# Replacing residues in a minibinder against a Verrucomicrobiota lipoprotein

The target is a lipoprotein from Verrucomicrobiota.

Target sequence: MKKHFIASILSLSFLISISGCGGDKTAGNMSFQWEADGRSYTAIAMDEKGTPWVRLNCSYQGKAPEKPIDQEITRDWQTQNTDFYHYELTNLLEEDITLMDMSFRLKKGRNERIYETRGQDGIEKEFSAFVIEQGGSLERRNSWVFGMGQENVLHKIYTAKAGSGTIKIDTHLVYRR

Starting binder sequence: MKEIRFEILKVPKDSELIKYVIEYVKEHGEGPTIEVEDGDKIVPAQLQLLPDAGDEPNLYLIVEIEED

Computed backbone of the complex, before any changes:
């Protein structure tokens, strides 16, 4: 017996917003150096004065996660269209950097939406910490997206504080390439 | 190319909807088309999966509607 899901979908309200035309914008003051695969990069996140705070290294792992994989749910979501990423935030300051929150942003065509914001509890689930200690790094292995449909970039945007300053760190996860 | 409006639907990982979408994507290489309400109209919309939720109990579906 086949189930028909069409009648079970809740009503959705859509906001039609005409936002900027001119491609996908990066939150914060960042400089990217993309690799030839169009997926991997090194980026520097800076304050308004151009002082480097964080080096972001993002490496495309391919269509398979790195072992060990302790989560059965991750194995269930693995497909040929699943892209896996390893990224690392390295503290370039002479003081600790505290990650305050992280927002997920998706842009498709002219429309964009922040669809999730997580506090430090969520950041700790990703990195096992929310402080990038002086001289240290935080890393996320096996971050994943499905790469199907139109070409898209998932933005994971961290708010970071050190001293009295605040910056954004905009991690780009490319899918459908 | 036509413009696409979209919404994001947060769906429990163990729901029948998300299971259906995953199996459909595995079989067809893209998400299914469903009917959704757009104001007073019922229109076709394509579901796409956006699953980078880490260890969270929910996944995200993109609900895409082509503009005329």

Every structure and outcome described here comes from computer prediction rather than measurement.

## Round 1: Leu49Ala

Leu49, on the binder's third strand, rests against target Trp77 and Phe146. If tested, Leu49Ala should come out level with the starting design, which remains the current lead. Alanine still reaches both rings as the binder shifts, perhaps making up for the shorter side chain.

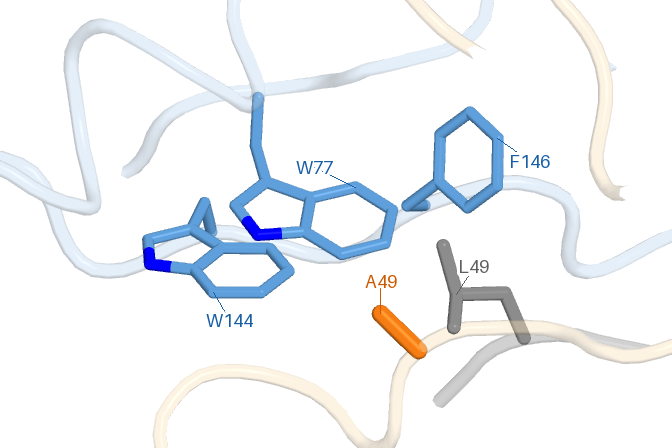
Leu49Ala is shown with the old side chain gray, the new one orange, and target Trp77, Trp144 and Phe146 blue. In every panel, a dashed line is a polar contact in that particular model; the text follows the consensus of the predictions, so the two can differ.

## Round 2: Leu50Val

The binder's neighboring Leu50 touches target Tyr115. Following Leu50Val, predicted binding is essentially unaltered, and leucine stays. Valine keeps that contact in a shifted pose, while binder Pro51 gains target Met148. Either hydrophobic side chain seems adequate here.

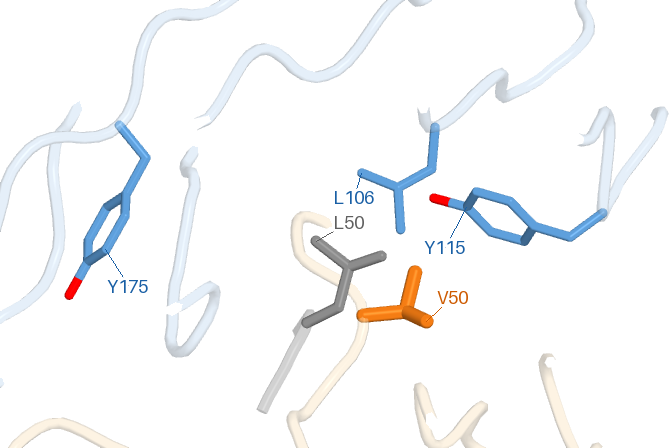
Leu50Val is shown with target Leu106, Tyr115 and Tyr175.

## Round 3: Asp38Phe

Binder Asp38, on the second strand, has no consistent partner. The Asp38Phe variant's modelled engagement with the target intensifies, making it the current lead. The new ring meets target Phe14, in a hydrophobic stretch that plausibly suits it better than a charged group. Binder Phe6 also gains a backbone hydrogen bond to target Arg113, and binder Pro57 reaches target Ile73.

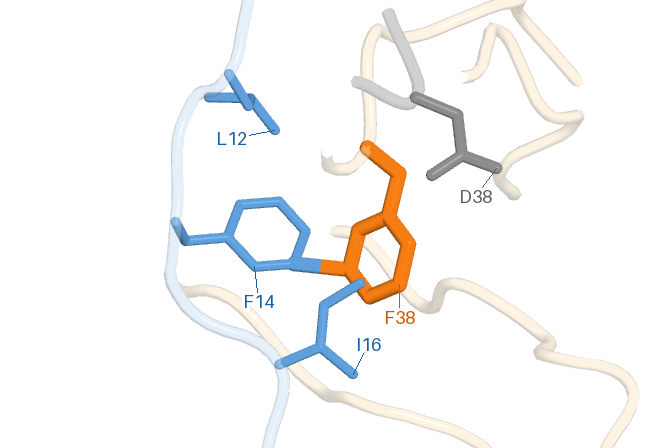
Asp38Phe appears with target Leu12, Phe14 and Ile16.

## Round 4: Glu37Ala

Next door, binder Glu37 only grazes target Leu12 and Phe14. With Glu37Ala, predicted affinity drops sharply, so glutamate stays. The variant cannot be placed reliably on the target, and such faint original contacts do not explain why.

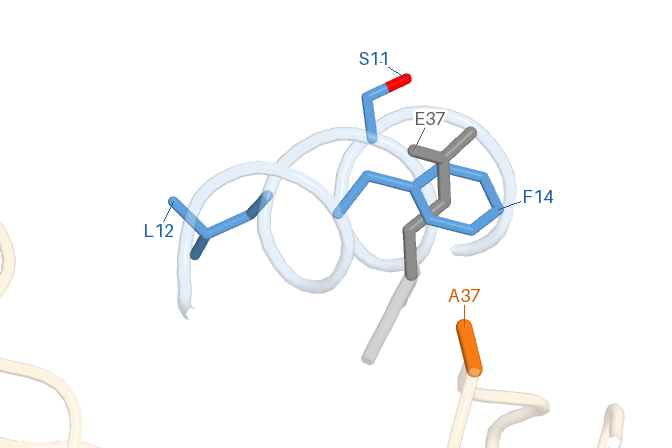
Glu37Ala appears with target Ser11, Leu12 and Phe14.

## Round 5: Glu16Asp and Ile62Leu

Glu16, in the binder's helix, has no regular target contact, and fourth-strand Ile62 brushes target Leu106. Glu16Asp with Ile62Leu should come out behind the current lead, and the pair is dropped. Leu62 meets target Lys108, but the binder moves: its Ile8 loses target Leu106, and its Lys26 loses target Asp76 and Thr79. These losses may outweigh a new contact between binder Val25 and target Met148.

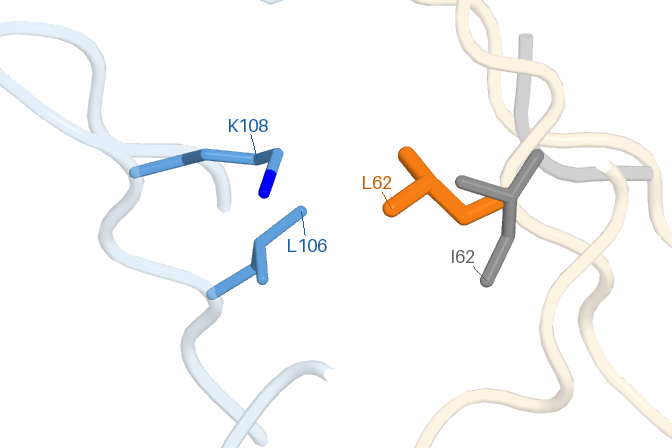
Ile62Leu is drawn with target Leu106 and Lys108.

## Round 6: Ala53Ile and Pro57Thr

The backbone of binder Ala53, on the third strand, hydrogen-bonds to target Arg118, while fourth-strand Pro57 sits against target Ile73 and Trp77. Following both replacements, computed binding is greatly reduced, and neither is kept. In a shifted pose, Ile53 trades its bond for contact with target Phe104 and Tyr115, and Thr57 finds no lasting partner. The new hydrophobic packing apparently cannot repay the losses, though either replacement could be responsible.

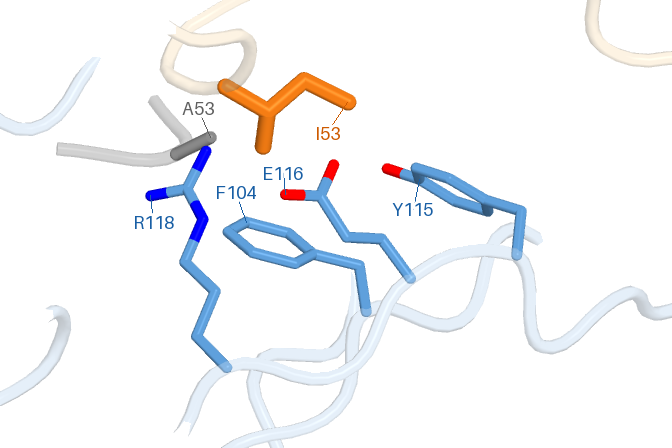
Ala53Ile is drawn with target Phe104, Tyr115, Glu116 and Arg118.

## Round 7: Ser15Asp and Val63Pro

Neither Ser15 in the binder's helix nor Val63 on its fourth strand consistently touches the target. With Ser15Asp and Val63Pro, predicted engagement intensifies greatly, and this variant becomes the current lead.

The new residues also lack steady contacts, but the binder settles differently. Its Glu7 leans on target Arg113 and its Gly29 backbone bonds to target Asn81, while its Lys26 gives up a bond to that same asparagine. Proline restricts backbone shape and aspartate can stabilize the start of a helix, so the benefit may be indirect. Neither can be credited alone.

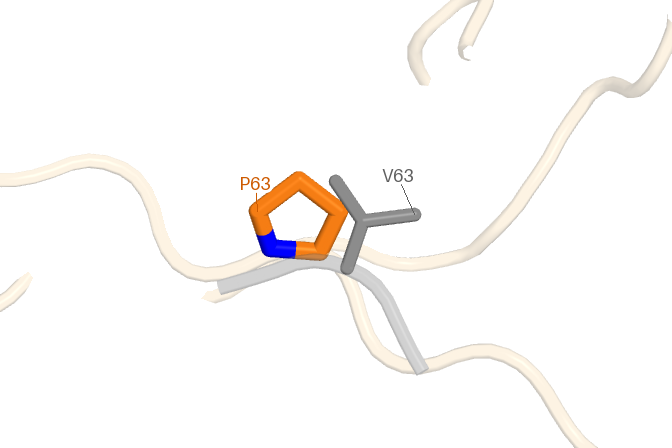
Val63Pro is shown with no target residue near enough to draw.

## Round 8: Gly54Ser

Gly54, in a binder loop, uses its backbone to hydrogen-bond with target Gln71, Glu126 and Arg140. With Gly54Ser, affinity is expected to fall steeply, so glycine stays. Serine merely skims target Gln71 and Lys125. The likely cost is losing those polar links without a side-chain interaction to replace them.

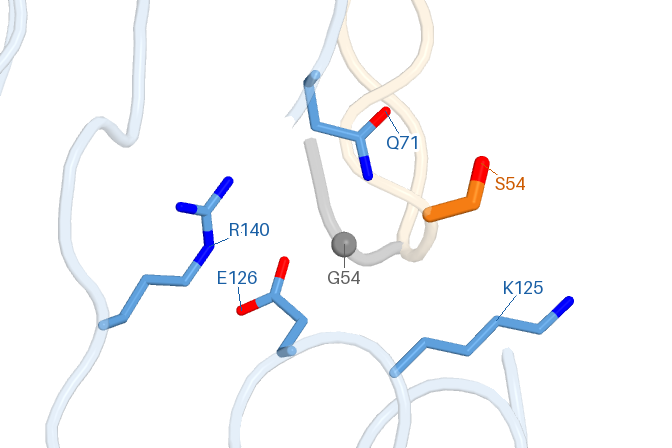
Gly54Ser is shown with target Gln71, Lys125, Glu126 and Arg140.

## Round 9: Lys26Gln, Gly29Gln, Leu50Tyr and Asp52Ser

Lys26, in the binder's helix, bonds to the backbone of target Asp76 and touches Trp77; Gly29, in the following loop, bonds to target Asn81. On the third strand, Leu50 lies against target Leu106 and Tyr115, and Asp52 forms a salt bridge with target Arg118.

Together, the four replacements should leave the variant behind the current lead, and none is kept. Gln29 and Tyr50 retain their partners, but Gln26 and Ser52 make only glancing contacts, and binder Lys10 loses its salt bridge to target Glu116. Lost charge pairing is a plausible cause.

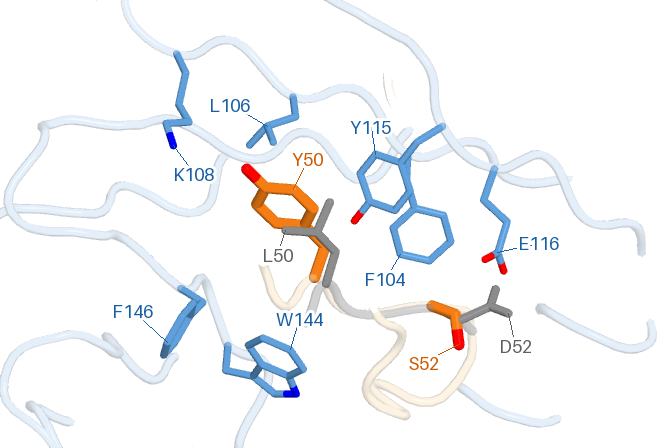
Leu50Tyr and Asp52Ser appear with target residues including Phe104, Leu106, Tyr115 and Glu116.

## Round 10: Gln48Pro

Binder Gln48, on the third strand, lies along target Phe146 and Met148. Following Gln48Pro, predicted binding is much reduced, and glutamine stays. Proline loses both contacts, and the displaced binder's Leu50 leaves target Leu106, although new salt bridges form elsewhere. Lacking a backbone amide hydrogen, proline may also distort the strand.

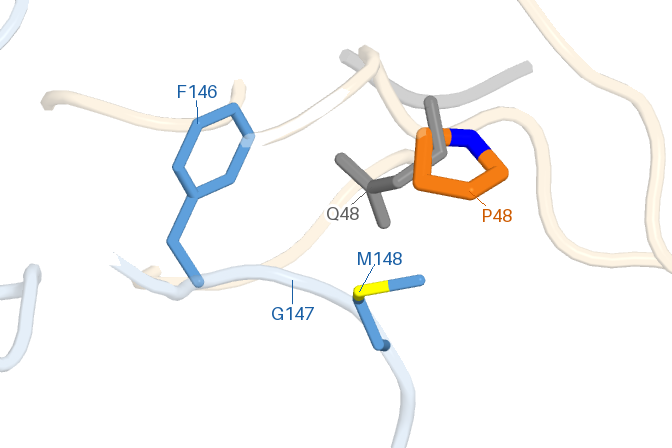
Gln48Pro appears with target Phe146, Gly147 and Met148.

## Round 11: Glu3Asn, Glu16Asp, Tyr24Ser and Val36Ile

Glu3, on the binder's first strand, forms a salt bridge with target Arg110. Helix residues Glu16 and Tyr24 and second-strand Val36 have no regular target partners. With all four replaced, modelled engagement intensifies, and the variant becomes the current lead.

None of the new residues holds a target contact. However, binder Val25 takes over the bond to target Asn81 from binder Gly29, which now pairs backbone to backbone with target Gly149. This rearrangement may outweigh the lost salt bridge, but cannot be traced to one replacement.

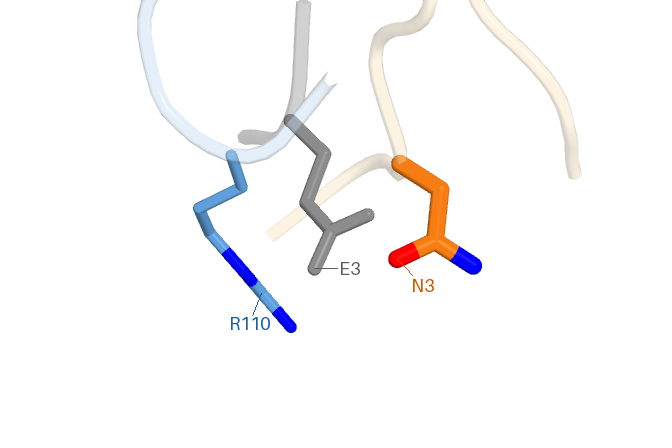
Glu3Asn is drawn with target Arg110.

## Round 12: Ile4His, Leu49Val, Asp52Thr and Gly54Asp

The binder's backbone bonds to target Asn111 at first-strand Ile4, and to target Glu126 and Arg140 at Gly54. Binder Leu49 touches target Trp77 and Phe146, while binder Asp52 pairs with target Arg118 near the like-charged Glu116.

After these four replacements, affinity is expected to decrease, so the current lead stands. His4 and Val49 preserve the old contacts, and Asp54 keeps the Glu126 bond while forming a salt bridge with Arg140. Thr52 touches Glu116 but gives up the Arg118 bridge, one possible reason for the decline.

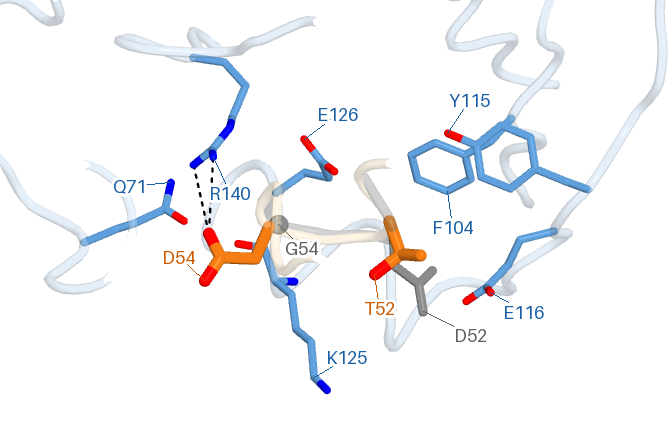
Gly54Asp and Asp52Thr are drawn with target residues including Gln71, Glu116, Glu126 and Arg140.

## Round 13: Ile22Met, Gly29Ile, Asp55Met and Pro57Phe

Ile22, in the binder's helix, touches target Trp77 and Phe146, and binder Gly29 bonds to the target backbone at Met148 and Gly149. On the fourth strand, Asp55 forms salt bridges with target Arg140 and Lys156 and a hydrogen bond with Ser143, while Pro57 nestles against target Ile73, Trp77 and Trp144.

If tested, this variant should finish far behind the current lead, and it is discarded. No dependable bound arrangement emerges. Removing a well-paired charge while adding bulk at close contacts could explain this, but the individual effects are unknown.

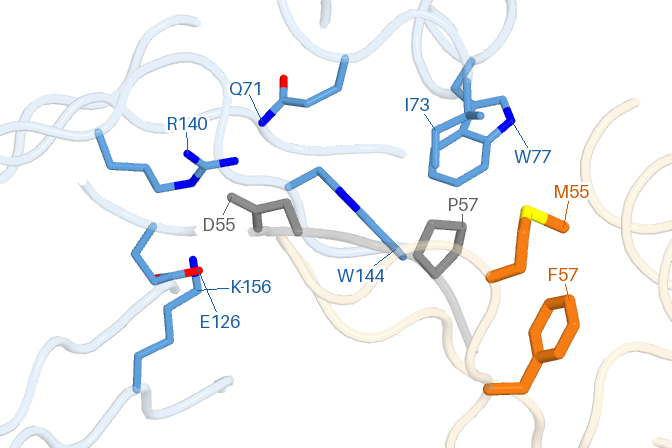
Asp55Met and Pro57Phe are overlaid on the earlier design's pose, with target residues including Trp77, Arg140, Trp144 and Lys156.

## Round 14: Glu7Asp and Glu56Arg

Glu7, in a binder loop, forms a salt bridge with target Arg113, while fourth-strand Glu56 grazes target Ile73. Following Glu7Asp and Glu56Arg, computed binding is sharply reduced, and both glutamates stay. Asp7 scarcely reaches Arg113, and Arg56 only brushes target Glu72 and Trp144. Aspartate may be too short for the bridge, though the charge reversal could also contribute.

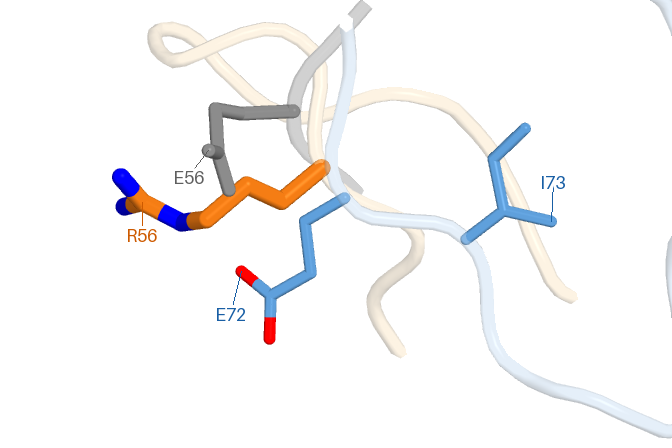
Glu56Arg is shown with target Glu72 and Ile73.

## Round 15: Val25Tyr, Gln46Tyr, Pro51Ser and Asp52Gln

Val25, in the binder's helix, contacts target Asn81 and Phe146. Along the third strand, Gln46 bonds to the backbone of target Met148, Pro51 bonds to target Tyr115 and rests on Trp144 and Leu154, and Asp52 pairs with target Arg118.

With all four replaced, predicted engagement fades markedly, and the current lead stands. The pose changes: Tyr25 swaps Phe146 for Met148, Tyr46 disengages, and Gln52 trades its salt bridge for contact with target Phe104. Ser51 gains a backbone bond to Phe146 but leaves Tyr115 and Leu154. Several losses probably add up.

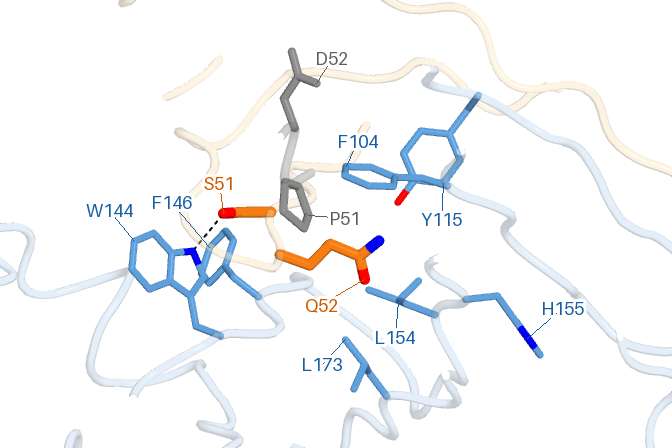
Pro51Ser and Asp52Gln are shown with target residues including Phe104, Tyr115, Trp144 and Phe146.

## What this target wants from a binder

The best design comes from round 11 and is predicted to bind far better than the start. It carries Glu3Asn, Ser15Asp, Glu16Asp, Tyr24Ser, Val36Ile, Asp38Phe and Val63Pro.

Final binder sequence: MKNIRFEILKVPKDDDLIKYVIESVKEHGEGPTIEIEFGDKIVPAQLQLLPDAGDEPNLYLIPEIEED

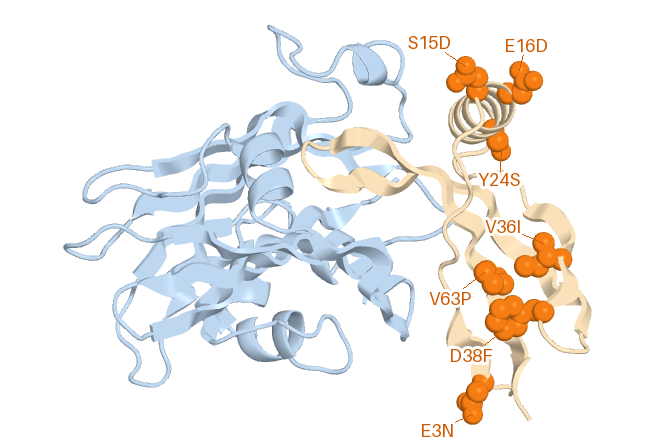
The final complex shows the target in pale blue and the binder in pale orange, with side chains that differ from the start as orange spheres.

None of the replaced residues, even Phe38, holds a steady target contact in the final complex, so their benefit may lie in positioning the existing binding surface.

The predictions favor hydrophobic side chains on two patches. Binder Phe6, Ile8 and Leu50 cover the area around target Leu106 and Tyr115. Binder Ile22, Val25, Leu49, Pro51 and Pro57, helped by Gln48, cover target Trp77, Trp144 and Phe146. Smaller hydrophobic residues are tolerated at 49 and 50, at least in the starting design.

They also favor acidic residues facing the target's positive charges: binder Glu7 for Arg113, Asp52 for Arg118, and Asp55 for Arg140 and Lys156. Glycine suits binder positions 29 and 54, where the backbone does the bonding.

The clearest replacements to avoid are Gln48Pro, Gly54Ser and the unexplained Glu37Ala. The predictions also disfavor shortening Glu7 or neutralizing Asp52 or Asp55, though that evidence comes only from combined replacements.